The target, an EthD family reductase from the Terrabacteria group: MVKSIVVLKRRDGMSHQEFIEHWRHNHAPLVLGLPGVKRYVQNCPVEIPGKEPPYDGVAEVWFDSLEALRTAVTSPQWEVVLGDEKNFMGPTTKESVAVTVEEWEVPVQAVS

The starting design, a 66-residue minibinder: SEAERQAEAFIRLVNRHPRTAGYFDVLVDGVTKGFLRFLERLIEEGAVKNPEIKERLLADVRRRLA

Here is the predicted structure of the unmutated complex.
């Protein structure tokens, strides 16, 4: 199983709340329309007093394999998903492109 | 010529949706070095419109050719 991770930044002229509303309600159904999506998680920054986060969200999308991911990003639905990003995301930079990873979960042990 | 068509199609996809560049290694899996050299030339000649994506893709192509 593989995961695509994307750091998102809102477009100019949009509040963080407006970004989250579009991302959660308008964009998410489009991502779920991609062939082979097994899991989709939207991560919101938490408020940390005195510190403004350098991003507006982090998306994680799971596929069974690299081949499944390739099928999704060459599908017609990919055009729909990326077309909608222009409505709420800022310009693409080298920091905003996806990374593809394999997840290795380390079990939490009772320690102290 | 098929390699040229494929490289031009990839460039059109990246110009239309620059974030697709993050899937470069997945999209070019199994291509020839001839394809990669042609793609490198197209990128050097300015076919990729987004300058940050151009820089990233050129580095990725060169790394794969090394």
């Amino acid at each position: 199983m593989v995961k695509s991770i994307v750091v998102l930044k809102r477009r100019d002229g949009m509040s963080h709340q407006e970004f989250i509303e579009h991302w959660r309600h308008n964009h998410a159904p489009l991502v779920l329309g991609l062939p082979g999506v097994k899991r989709y998680v939207q991560n919101c920054p938490v408020e940390i007093p005195g510190k403004e986060p350098p991003y507006d969200g982090v998306a994680e999308v799971w596929f069974d394999s690299l081949e499944a991911l390739r099928t999704a990003v060459t599908s017609p639905q990919w055009e729909v998903v990326l077309g909608d990003e222009k409505n709420f995301m800022g310009p693409t930079t080298k920091e905003s492109v996806a990374v593809t990873v394999e997840e290795w979960e380390v079990p939490v042990q009772a320690v102290s | 010529s098929e390699a040229e068509r494929q490289a031009e199609a990839f460039i059109r996809l990246v110009n239309r949706h620059p974030r697709t560049a993050g899937y470069f290694d997945v999209l070019v899996d199994g291509v020839t070095k001839g394809f990669l050299r042609f793609l490198e030339r197209l990128i050097e000649e300015g076919a990729v419109k987004n300058p940050e994506i151009k820089e990233r893709l050129l580095a990725d192509v060169r790394r794969r050719l090394a």

The site combined a helical stretch of the target, from Leu66 to Glu85, with neighbouring strands. It offered nonpolar side chains such as Val73, Trp78 and Leu82, along with charged Arg70, Glu79 and Glu85. The starting binder engaged it mainly through helix 2, while helix 4 lay near target residues 92 to 97.

All structures and all effects on binding were computed rather than measured. Each design was compared with its parent, the best design up to that point.

## Design 1

Y23Q + E52P sharply decreased predicted affinity. Binder Tyr23 had hydrogen-bonded to target Ser4 and nestled among Leu69, Val73, Trp78 and Ala98. Glutamine lacks that ring, and proline could have distorted helix 4. Either might explain the loss, but no reliable complex was obtained.

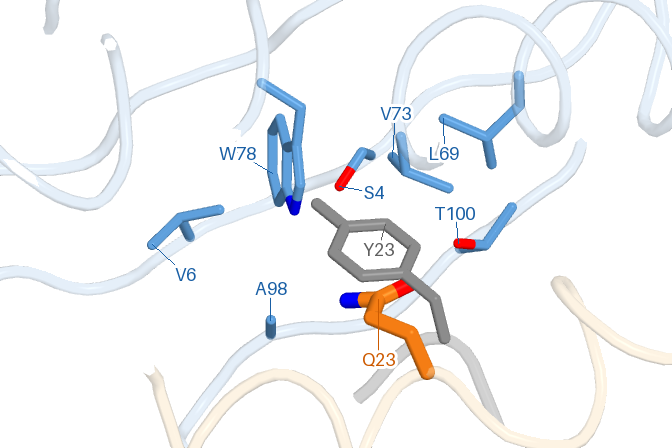
Y23Q, with the old side chain in gray, the new in orange, and target residues including Ser4, Val73 and Trp78 in blue. Here and below, any dashes link polar atoms that lie close in one sampled model; the text goes by what most predictions agree on, which may be fewer bonds.

## Design 2

Predicted affinity decreased with R16P + E55Q. Proline could not replace the salt bridge from binder Arg16 to target Glu79, and may have strained helix 1. Binder Glu55 had only grazed target Lys94. The new binding geometry was uncertain.

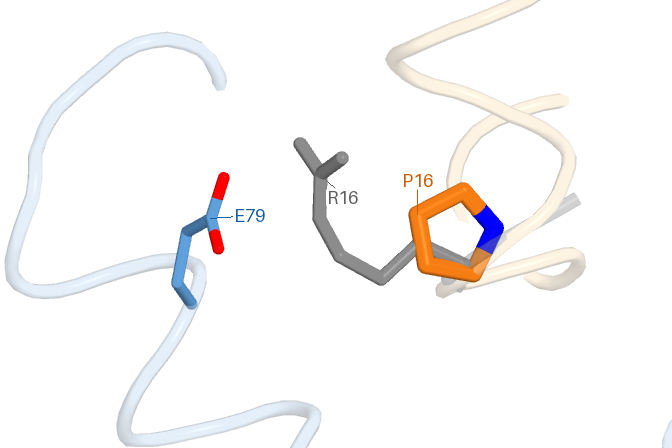
R16P beside target Glu79.

## Design 3

T20V + V26D caused a large decrease in predicted affinity. Valine lacks the hydroxyl with which binder Thr20 probably bonded to target Trp78, and aspartate put a charge where binder Val26 had rested against target Arg70. The model could not place this binder reliably.

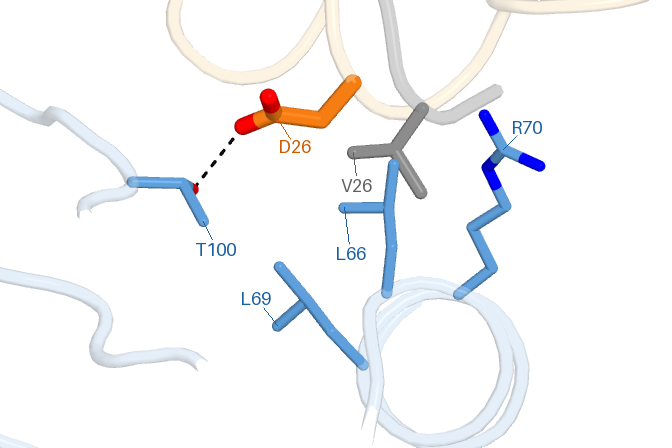
V26D among target Leu66, Leu69, Arg70 and Thr100.

## Design 4

With L27M + E52L, predicted affinity decreased. Binder Leu27 had touched target Val73, and binder Glu52 had hydrogen-bonded to the backbone of target Lys94. A leucine side chain cannot make that bond, though without a dependable structure the cause remained open.

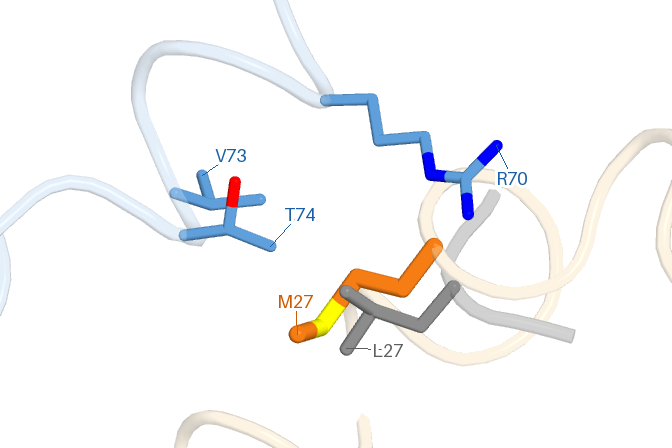
L27M near target Arg70, Val73 and Thr74.

## Design 5

R16Q + N50S decreased predicted affinity. Glutamine removed the charge that had paired with target Glu79, while serine may have been too short to reach the backbone of target Thr92 as binder Asn50 had. The new contacts could not be assigned.

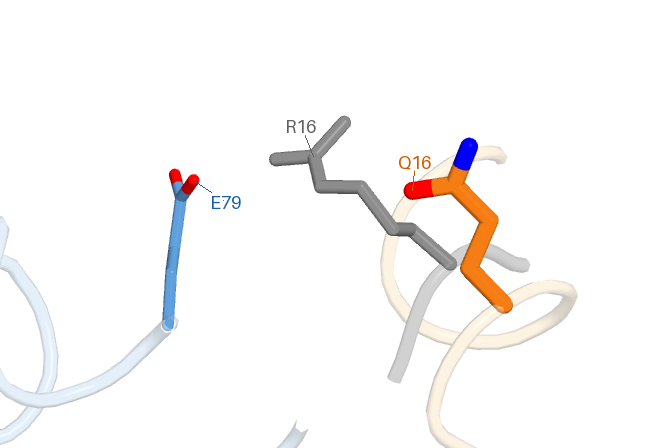
R16Q beside target Glu79.

## Design 6

R16Q + D29E also decreased predicted affinity, leaving no trustworthy complex. Binder Asp29 had scarcely reached target Arg70, so the lost salt bridge to target Glu79, shared with designs 2 and 5, was a plausible cause.

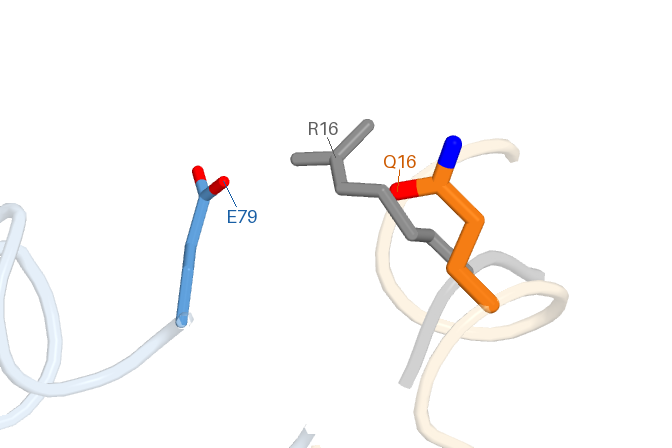
R16Q and its target neighbour Glu79.

## Design 7

L13Y + V31R increased predicted affinity, and both edits were carried forward. Binder Leu13 had only brushed target Glu79, whereas the longer, polar tyrosine hydrogen-bonded to target Trp78. Binder Thr20 exchanged its own bond to that tryptophan for packing against it and target Leu82. Position 31 made no lasting contact before or after, which pointed toward the tyrosine without isolating its effect.

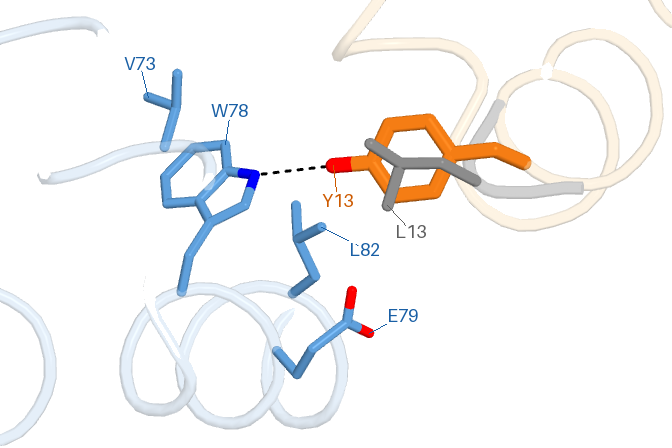
L13Y among target Val73, Trp78, Glu79 and Leu82.

## Design 8

Relative to the new parent, H17N + E52D decreased predicted affinity. Binder Asn17 lay against target Leu82, as histidine had. The shorter binder Asp52 still touched target Thr93 but lost both packing and a backbone hydrogen bond with Lys94, perhaps for lack of reach.

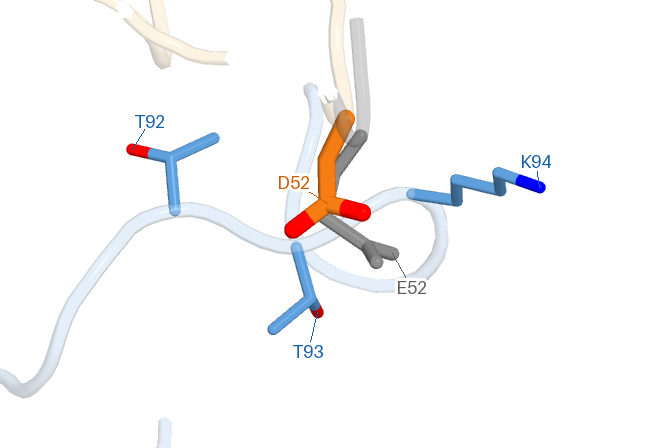
E52D near target Thr92, Thr93 and Lys94.

## Design 9

H17N + D29E gave a large increase in predicted affinity and became the parent. The binder shifted, and its Asn17 now hydrogen-bonded to target Glu85 and Thr92 while still touching Leu82. Binder Asp29 had formed a salt bridge with target Arg70; glutamate instead made a backbone hydrogen bond with that residue and reached target Leu66.

In helix 1, binder Arg5 and Gln6 gained contacts with target Thr74, although binder Tyr13 lost its bond to target Trp78. Each edit had appeared in an unsuccessful pair, so the benefit may have depended on their combination and the new orientation.

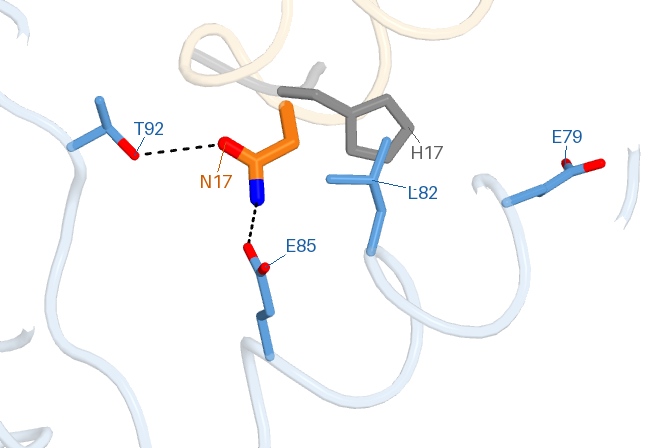
H17N with target Glu79, Leu82, Glu85 and Thr92.

## Design 10

Predicted affinity decreased steeply with G22N + L57F. Binder Gly22 had just met target Ala98, where a side chain might not fit. Binder Leu57 had no persistent target contact, so phenylalanine may have disturbed the binder's own fold. No credible complex emerged to distinguish these possibilities.

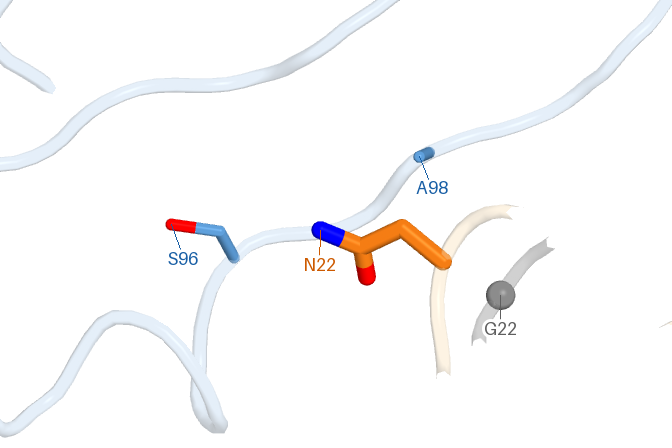
G22N near target Ser96 and Ala98.

## Design 11

E4R + R16L increased predicted affinity, and both edits were kept. Binder Leu16 gave up arginine's salt bridge but packed against target Glu79 and Leu82, while binder Arg12 took over the pairing with target Glu79. Added nonpolar contact with the charge still satisfied could explain the contrast with earlier replacements at position 16. Neither residue at position 4 consistently touched the target.

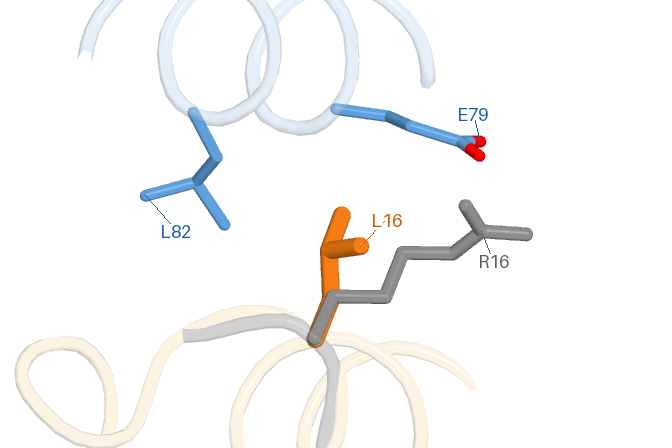
R16L beside target Glu79 and Leu82.

## Design 12

L27F + R31V greatly decreased predicted affinity. Binder Phe27 added contacts with target Arg70 and Thr74, and binder Val31 removed both packing and a like-charge encounter with target Arg70. However, binder Gln6 lost contact with target Arg70, and binder Phe10 with target Thr74. The new ring may have crowded helix 1 away.

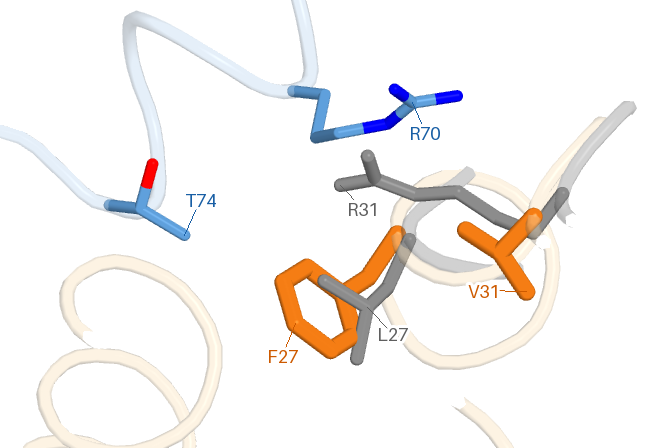
L27F + R31V with target Arg70 and Thr74.

## Design 13

Y13L + R31M produced a large decrease in predicted affinity. In the parent, binder Tyr13 had spread across target Thr74, Ser75, Trp78, Glu79 and Leu82 and hydrogen-bonded to the backbone of Ser75. Leucine probably could not cover that surface, but the complex was poorly defined, and replacing binder Arg31 may also have mattered.

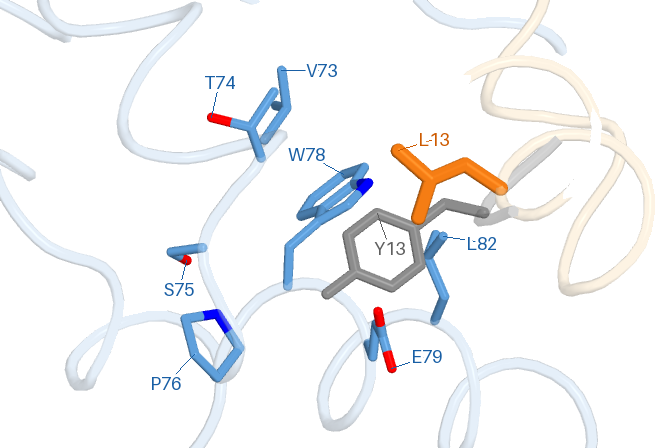
Y13L among target residues including Thr74, Ser75, Trp78 and Glu79.

## Design 14

With Q6Y + F10M, predicted affinity decreased sharply. Binder Tyr6 kept glutamine's contact with target Thr74 but not with Arg70, and binder Met10 lost phenylalanine's hold on target Thr74. Binder Arg5 and Ala9 also released that threonine, suggesting that helix 1 sat less snugly.

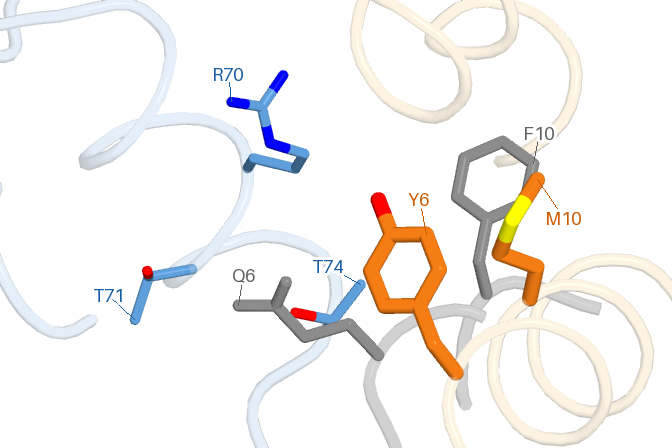
Q6Y + F10M near target Arg70, Thr71 and Thr74.

## Design 15

R5W + R19Q strongly decreased predicted affinity. Binder Arg5 had hydrogen-bonded to the backbone of target Thr74, while binder Arg19 had lain against target Trp78 and formed a salt bridge with Glu85. Neither replacement held a contact. The binder moved, and its Arg12 lost the bridge to target Glu79, so the replaced arginines may have helped set its orientation.

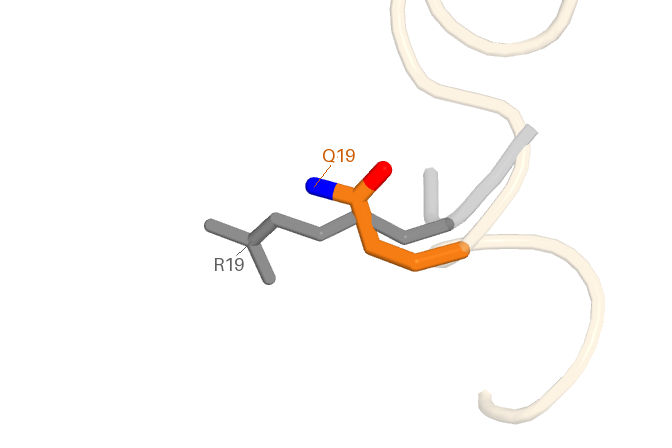
R19Q with the old binder overlaid on the new pose, and no target residue near enough to draw.

## Design 16

Predicted affinity decreased greatly with L16K + R19Y. Binder Lys16 hardly reached target Glu79 and lost leucine's contact with Leu82. Binder Tyr19 touched target Val6, Trp78, Leu82 and Glu85 but could not form a salt bridge. The binder shifted, and its Arg5 and Gln6 lost their contacts. Broader aromatic packing apparently did not compensate.

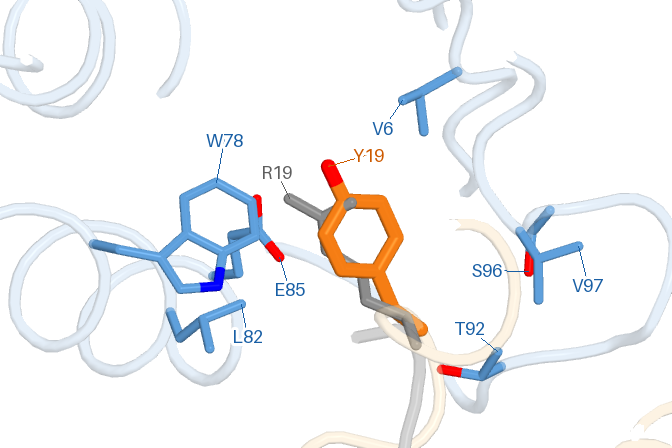
R19Y among target residues including Val6, Trp78, Leu82 and Glu85.

## Design 17

T20P + E29D led to a large decrease in predicted affinity. Proline removed binder Thr20, a hydrogen-bond partner of target Trp78, and may have disturbed helix 2. Aspartate shortened the side chain that had reached target Leu66. With the binder's placement uncertain, neither explanation could be checked.

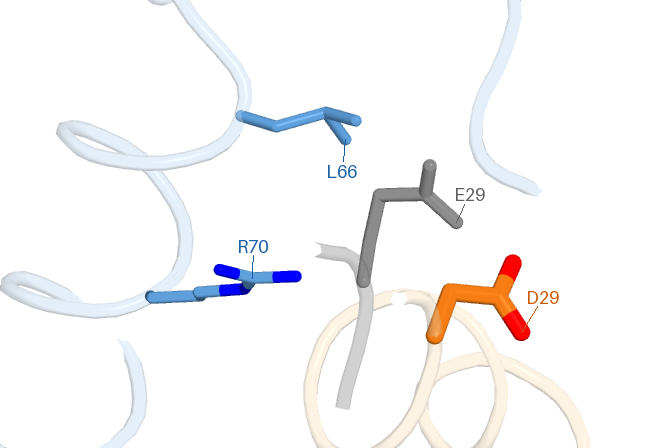
E29D near target Leu66 and Arg70.

## The final design

The best overall was design 11: SEARRQAEAFIRYVNLNPRTAGYFDVLVEGRTKGFLRFLERLIEEGAVKNPEIKERLLADVRRRLA

It carried E4R + L13Y + R16L + H17N + D29E + V31R, and its predicted affinity was far above that of the start. Its confidently modelled interface rested on helices 1 and 2 and the adjoining loops.

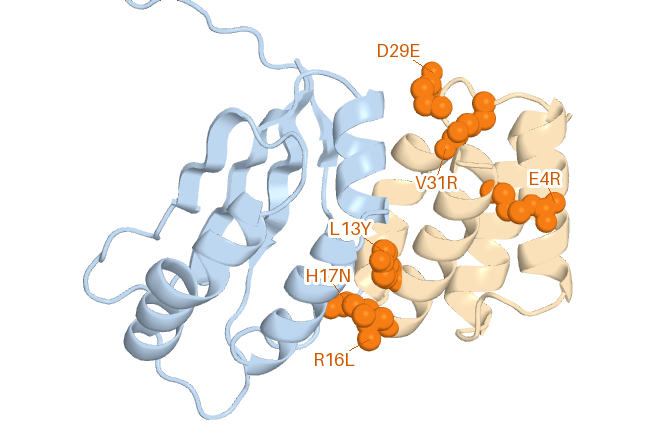
The final complex, with the target in pale blue, the binder in pale orange, and side chains that differ from the start as orange spheres.

Because edits came in pairs, the preferences of single positions remained inferences. The predictions favored covering the target's nonpolar surface around Val73, Trp78 and Leu82 with binder Tyr13 and Tyr23, whose side chains could both pack and hydrogen-bond, supported by nonpolar Leu16. They favored small polar residues nearby, binder Asn17 and Thr20, and positive partners for target Glu79 and Glu85, supplied by binder Arg12 and Arg19. Binder Arg5, Gln6, Ala9 and Phe10 fitted around target Thr74, while aliphatic Val26 and Leu27 and the long Glu29 and Arg31 of the binder met target Arg70.

The predictions disfavored pairs of edits that put proline in a helix, left target Glu79 or Glu85 without a charged partner, removed either interface tyrosine, charged binder position 26, or added bulk at binder positions 6, 22 or 27. New aromatic contacts did not improve predicted affinity when helix 1 lost contacts around target Arg70 and Thr74.